# Fitting an antibody to the carrier domain of fusarin C synthetase

The carrier domain of fusarin C synthetase from Gibberella fujikuroi sets oily side chains among charged groups and polar loop backbone. A binder must cover nonpolar surface while finding partners for any polar groups it buries. All structures and binding outcomes described here come from computation, not measurement.

Target sequence: KPLTETQERLKLGWLKALPFIDAAIGPDTDFFSAGGNSLRIVSLREYITREFGVTVSVFDLFQASTLGEMAAKIDGST

Starting antibody Fv: VH: EVTLKESGPALVKPTQTLTLTCTFSGFSLSTDEVDAGWIRQPPGKALEWLANIFYKDYKEYNPSLKNRLTISKDTSKNQVVLTMTNMDPVDTATYYCARLKKGAFDVWGQGTMVTVSS VL: DIQMTQSPSSLSASVGDRVTITCLASEDILIMIAWYQQKPGKAPKLLIYAIDNLQSGVPSRFSGSGSGTDYTLTISSLQPEDFATYYCQQGAISPWTFGGGTKVEIK

Backbone model:
Amino acid sequence: KPLTETQERLKLGWLKALPFIDAAIGPDTDFFSAGGNSLRIVSLREYITREFGVTVSVFDLFQASTLGEMAAKIDGST
Amino acid sequence: EVTLKESGPALVKPTQTLTLTCTFSGFSLSTDEVDAGWIRQPPGKALEWLANIFYKDYKEYNPSLKNRLTISKDTSKNQVVLTMTNMDPVDTATYYCARLKKGAFDVWGQGTMVTVSS
Amino acid sequence: DIQMTQSPSSLSASVGDRVTITCLASEDILIMIAWYQQKPGKAPKLLIYAIDNLQSGVPSRFSGSGSGTDYTLTISSLQPEDFATYYCQQGAISPWTFGGGTKVEIK
């Protein structure tokens, strides 16, 4: 299933933040199940701020931890 | 409803390789998003994290033990497997497998005691 | 490695007492803390995750608090079944580490 534009752009941030993850990231992939942790969440948050111009908290990303959920959080912040 | 059970030898000689198996019941490793880990506890001592395996097959190992540990999934048997090489008497402990969810272990097996002795 | 310094290492308390156990992390663990209860001969049981979220089936007398490096587990009114060893654990940075434990004993 093709990713939305926000999801595609967010996936690039995931790939930068996560070691050893392959290209099989879909909307239901969970950041923490792909090897995410607190430091990697901070890196991802920095990417999100830079790429999308929105502010999301570490707690927001913890709760909305799938690619699709994070993308929706990003879209809702604009 | 999810349960985990550890299995493996109770006694291992020094230098031998330990293989432990964690069998999941109540859901499927092939279809459900499941992350898992292994933790050990020497008698009378604190808990020590060993390794995690994530649904997307990313793995993490305790670096003090990294060259000795291998974690893997066998989805056909609904199992997570831990292998630990070059066992030593200091490795005597109860070994637990546990389901991992966002940095915490929310379901634990009952544990299996492994004694390393000549 | 993040060191989790748990205090006290043991305490004696009576049924009905308020019990407070603390964990100090050597670095900011960004909400990634969990608390476990372990009774002799049994596996640990998750009580609280992500600071203050109670695991399903855990009595409301258990609560968590804290931020950054300082975290606390509180039992508001100790019950006979609460005599056990308690562990904190950080899941923020590999290697994942546990505190040394706090043994809660009957007075």

Numbering is sequential along each chain, not by an antibody scheme. Each step modifies the running best and is compared with it.

## CDR-L3, CDR-L1 and CDR-H2

What does light I93P do? The starting design has no reliable pose, so the isoleucine's contacts are unknown. The substitution is predicted to stabilize the complex and gives the new running best. The proline rests against target L39, and its ring may also stiffen the loop in a suitable shape.

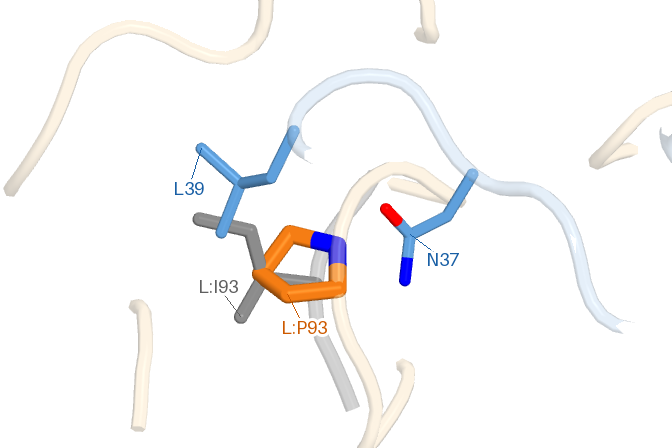
Light I93P near target N37 and L39, with the old side chain gray, the new one orange and target residues blue. In every panel, a dashed line is a polar contact in that particular model; the discussion ignores those that don't recur across predictions.

What follows from heavy E60W + light M32Y? The glutamate forms a salt bridge with target R40, and the methionine lies against target F32, S38 and F62. The predicted effect is strongly negative, and the pair is dropped. No dependable pose emerges. Lost charge pairing or crowding by either ring could be responsible.

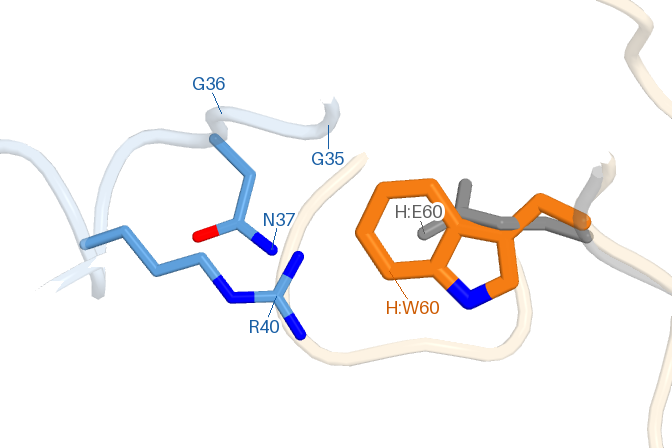
Heavy E60W, laid onto the earlier design's pose, with target G35, G36, N37 and R40.

How does light A92Y fare, where the alanine's backbone hydrogen-bonds to target N37? It is expected to reduce affinity sharply, so alanine stays. The variant cannot be placed with confidence, perhaps because a large ring does not fit so close to the target.

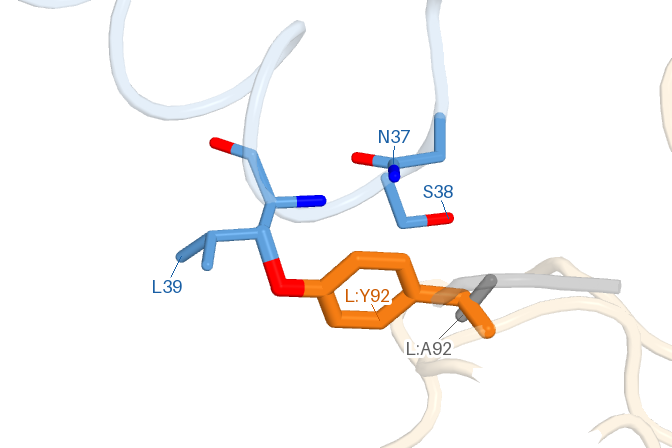
Light A92Y beside target N37, S38 and L39.

What does heavy K56L change? The lysine hydrogen-bonds to the backbone of target A24. Leucine is predicted to improve binding and is kept. It meets target A34 and forms a backbone-to-backbone hydrogen bond with target S33. A nonpolar side chain probably lets the loop settle against this patch.

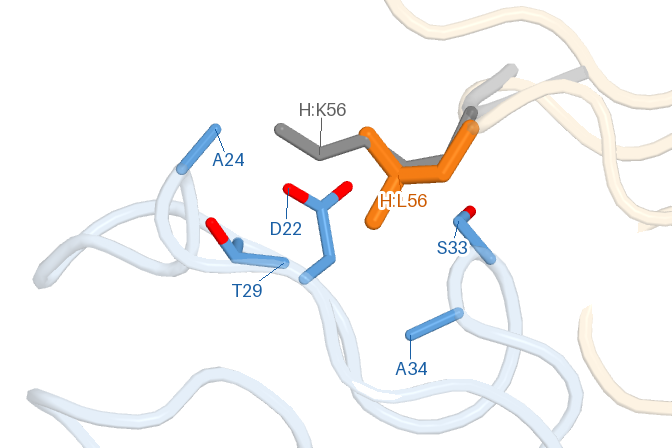
Heavy K56L with target D22, A24, T29, S33 and A34.

What about heavy E60W alone, now that the glutamate only grazes target R40? It is predicted to destabilize the complex greatly and is rejected. The pose again becomes uncertain, this time with no light-chain substitution. Since the glutamate's contact is marginal, bulk may matter as much as charge.

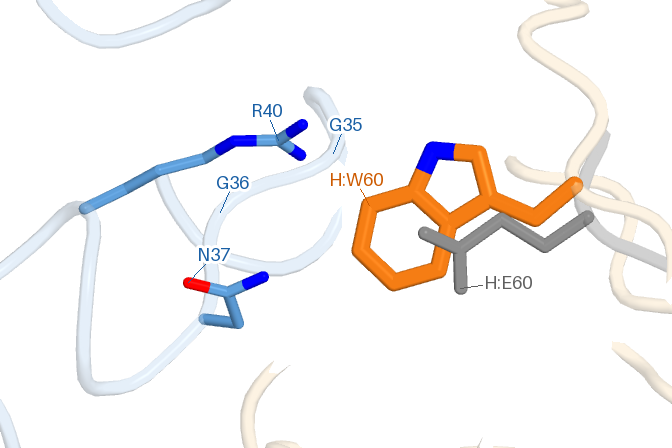
Heavy E60W near target G35, G36, N37 and R40.

What happens with light G91L, at a glycine that just brushes target N37? The predicted effect is large and negative, and glycine remains. There is no trustworthy pose to inspect, but the loop may need glycine's small size or backbone freedom.

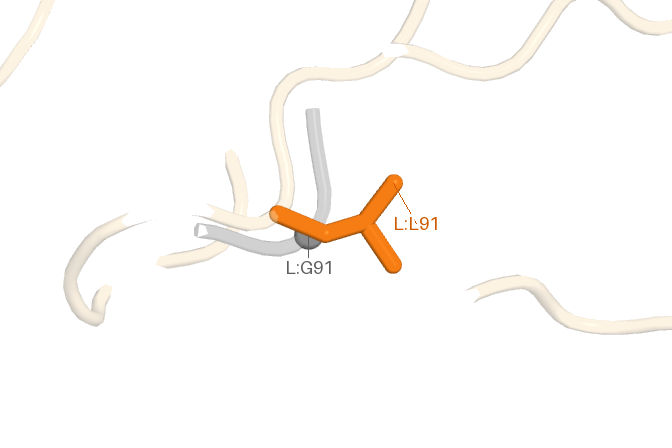
Light G91L, with no target residue close enough to draw.

## The heavy-chain loops

How does heavy K102V compare? The lysine lies along target F32 and F62, hydrogen-bonding to the latter's backbone and to target S65. Valine is predicted to impair binding severely and is discarded. The binding mode is left unresolved. A short, branched side chain presumably replaces neither lysine's long nonpolar stem nor its hydrogen-bonding tip.

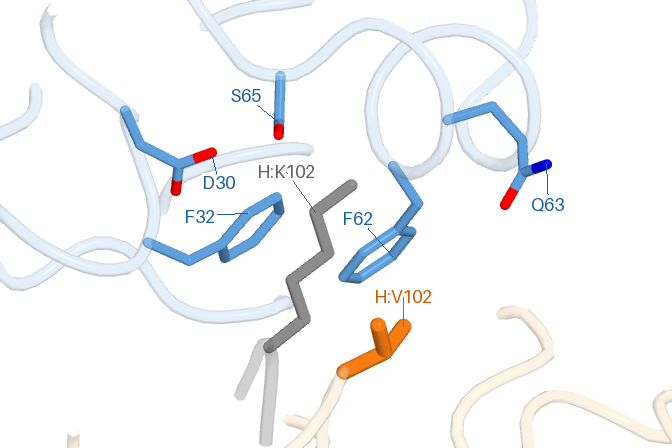
Heavy K102V with target D30, F32, F62, Q63 and S65.

What is the effect of heavy Y58F, where the tyrosine covers target P19, F20 and G35? Predicted binding is essentially unchanged, and the running best stands. Phenylalanine still meets target P19 and G35, though not F20, suggesting that the hydroxyl adds little.

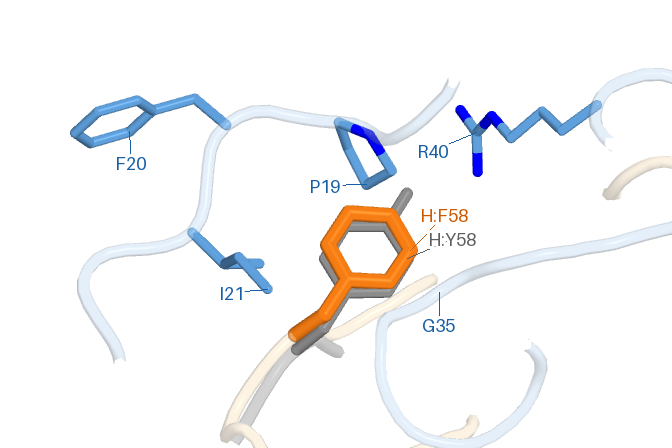
Heavy Y58F with target P19, F20, I21, G35 and R40.

What comes of heavy E33Y + heavy E60Y? The first glutamate skims target D28, T29 and D30, and the second skims target R40. The pair is expected to reduce affinity greatly and is set aside. No clear pose results. This fits a poor tolerance for large rings at heavy position 60, leaving the effect of heavy E33Y unknown.

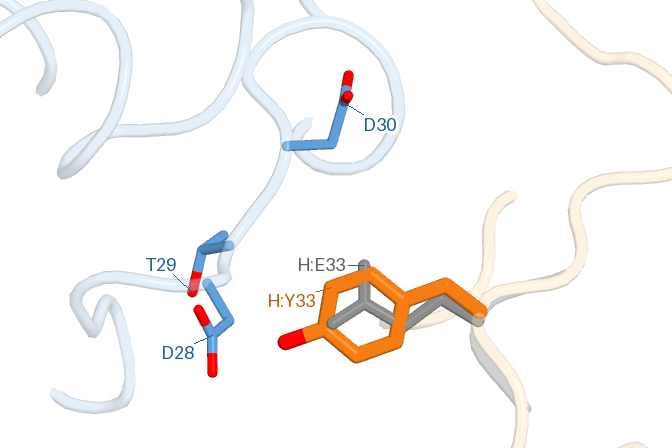
Heavy E33Y, laid onto the earlier design's pose, with target D28, T29 and D30.

## The target's helices and the interface rim

What do heavy F54Y + light L30I bring? The phenylalanine touches target S33, and the leucine touches target S38, L39 and V42. Together they are expected to enhance affinity, and both are carried forward. Tyrosine adds target G35, while isoleucine keeps leucine's partners. Elsewhere, heavy L56 reaches target F20 and light M32 reaches target N37. The fit seems closer, but neither substitution can be credited alone.

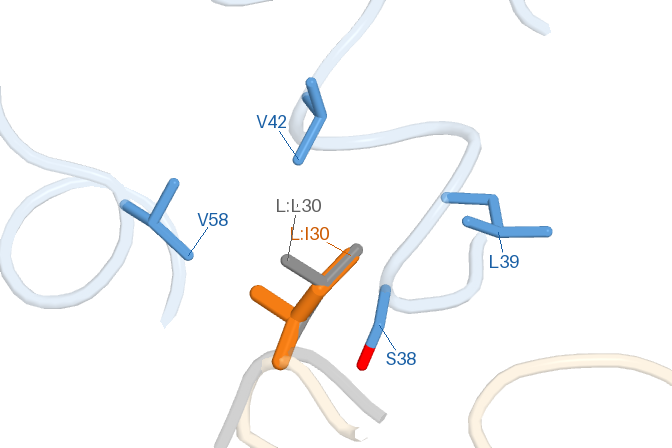
Light L30I with target S38, L39, V42 and V58.

How does heavy S30G turn out, at a serine with no persistent target contact? The predicted effect is about neutral, so serine stays. Glycine makes no lasting contact either, and heavy L56 slips off target F20, apparently at little cost.

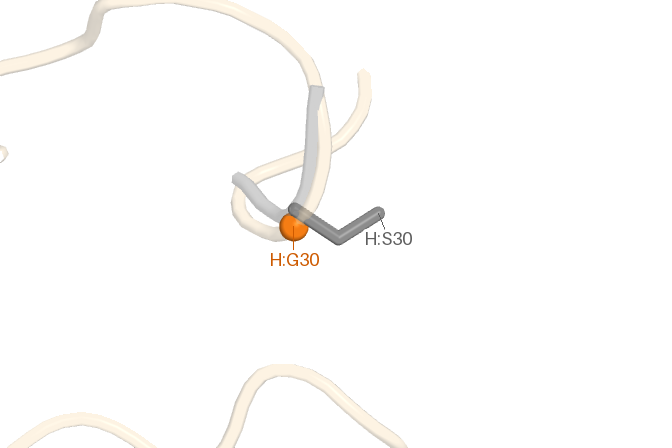
Heavy S30G, with no target residue close enough to draw.

What results from heavy Y54H + light I31W? The tyrosine sits against target S33 and G35, the isoleucine against target F59 and F62. The pair is predicted to destabilize the complex severely and is dropped. The model finds no convincing pose. Tryptophan may crowd the phenylalanines, histidine may cover its patch poorly, or both.

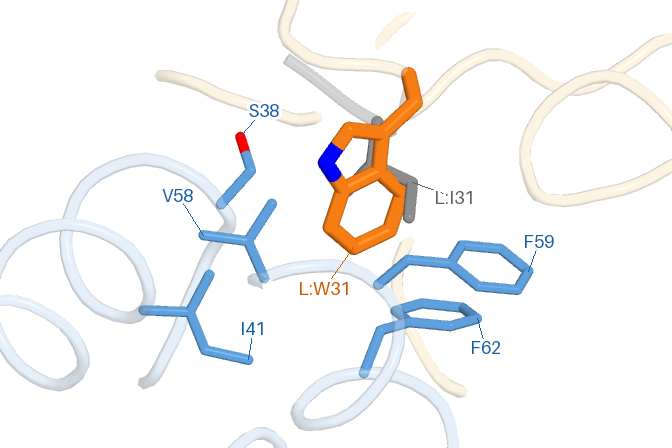
Light I31W with target S38, I41, V58, F59 and F62.

What does light W96T do, at a tryptophan with no persistent target contact? Its predicted effect is positive, and it joins the running best. Threonine also lacks a steady partner, so direct contacts do not explain the result. Heavy E33 gains a hydrogen bond to target S33 and heavy Y55 leans on that serine, while heavy D35 loses its bond and packing there. Heavy L56 trades target F20 for I21. The smaller side chain may let the heavy loops reposition.

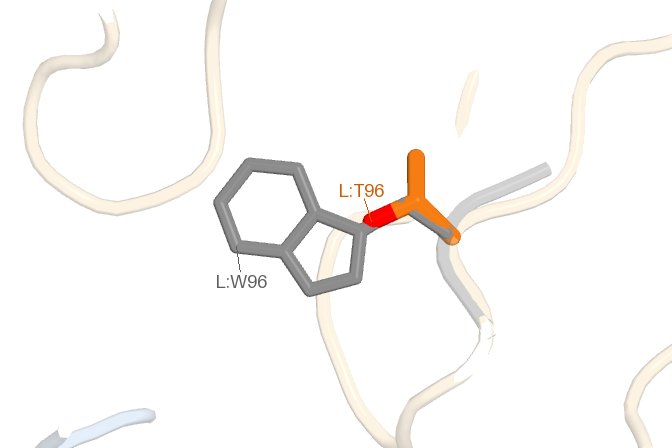
Light W96T, with no target residue close enough to draw.

## Around target S33

How do heavy Y54L + light I31L fare? The tyrosine now rests on target G35, and the isoleucine on target F59 and F62. They are predicted to impair binding greatly, and neither is kept. Heavy L54 meets target S33 instead, and light L31 retains both phenylalanines. Heavy D35 regains target S33 and the light I30 backbone bonds to target S38, but heavy L56 loses target I21. These contacts do not readily explain so large a loss, though shape may matter at either position.

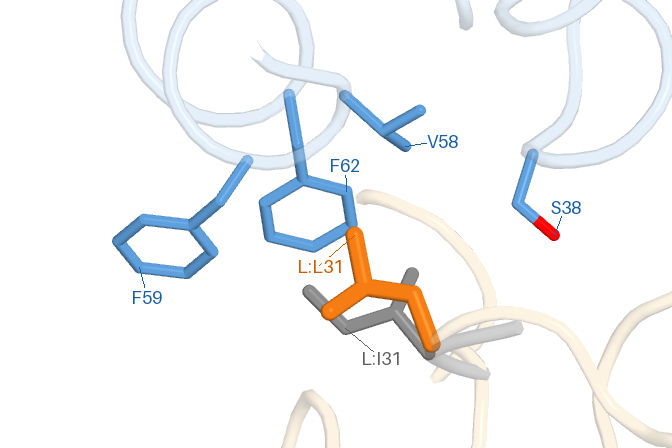
Light I31L with target S38, V58, F59 and F62.

What follows from heavy D35N + heavy L56Y? The aspartate scarcely reaches target F32 and S33. The leucine contacts target I21, S33 and A34, with a backbone bond to the serine. The pair is predicted to stabilize the complex and is retained. Asparagine hydrogen-bonds to the target F32 backbone, while tyrosine keeps leucine's contacts and adds target A23 and T29.

Heavy E33 now nestles against target S33 and no longer sits near the like charge of target D30. Heavy Y55 exchanges packing on target S33 for a backbone bond, and the light I30 backbone bonds to target S38. Less negative charge and broader coverage could both help, but their shares cannot be separated.

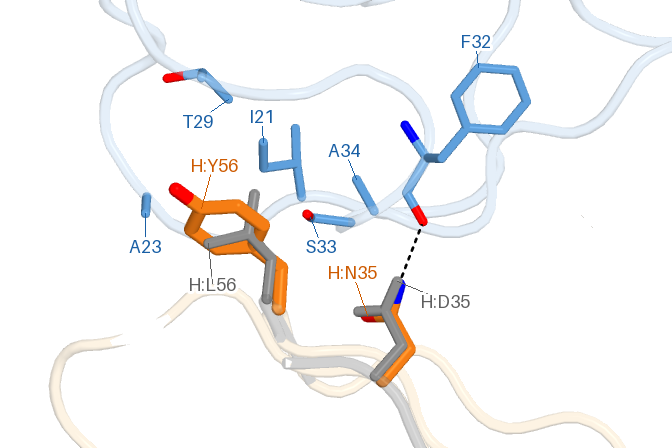
Heavy D35N + heavy L56Y with target I21, A23, T29, F32, S33 and A34.

What happens with heavy Y54R, where the tyrosine lies against target S33 and G35? It is expected to reduce affinity steeply, so tyrosine stays. Arginine keeps both contacts and hydrogen-bonds to the backbone of target F32 and G36. However, heavy N35 switches its bond from target F32 to S33, while heavy E33 loses its packing on that serine and heavy Y55 its backbone bond to it. The new bonds probably fail to repay burying a charge and disturbing these neighbors.

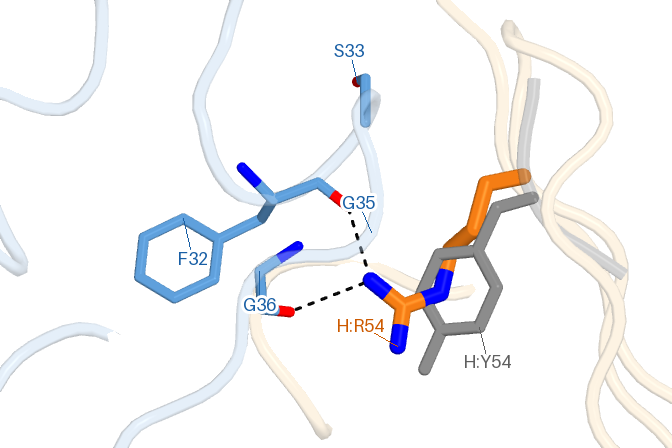
Heavy Y54R with target F32, S33, G35 and G36.

## The whole interface

The overall best carries heavy D35N + F54Y + K56Y and light L30I + I93P + W96T. Together these substitutions are predicted to improve binding greatly over the start, with a confidently modelled interface.

Final sequence: VH: EVTLKESGPALVKPTQTLTLTCTFSGFSLSTDEVNAGWIRQPPGKALEWLANIYYYDYKEYNPSLKNRLTISKDTSKNQVVLTMTNMDPVDTATYYCARLKKGAFDVWGQGTMVTVSS VL: DIQMTQSPSSLSASVGDRVTITCLASEDIIIMIAWYQQKPGKAPKLLIYAIDNLQSGVPSRFSGSGSGTDYTLTISSLQPEDFATYYCQQGAPSPTTFGGGTKVEIK

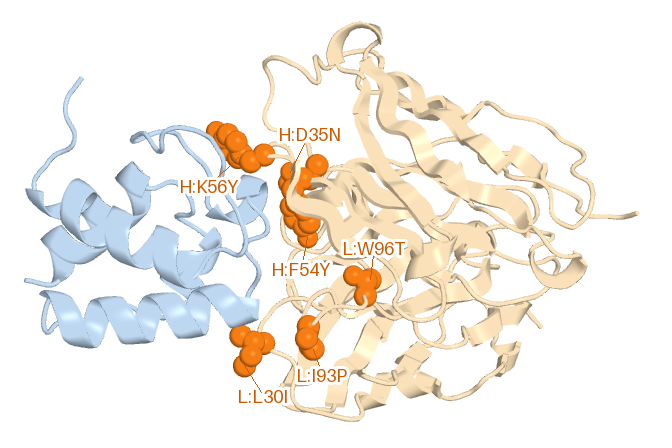
The final complex, with the target pale blue, the binder pale orange and side chains that differ from the start as orange spheres.

The predictions favor aromatic cover around target S33 and the neighboring loops: tyrosine at heavy 54 and 56, and tyrosine or phenylalanine at heavy 58. Heavy E33 and N35 supply hydrogen bonds alongside them, and heavy 102 favors lysine's long stem and polar tip. Across target L39, F59 and F62, the favored surface is nonpolar and moderate in size, formed by light I30, I31, M32 and P93. Light 96 favors threonine over tryptophan, apparently indirectly. The choices of heavy N35, Y54 over phenylalanine, Y56 over leucine, heavy E33 and light 30 to 32 rest on paired substitutions and are less certain.

The predictions argue against bulk at light 91 and 92, a large ring at heavy 60, valine at heavy 102 and arginine at heavy 54, even though that arginine makes hydrogen bonds of its own.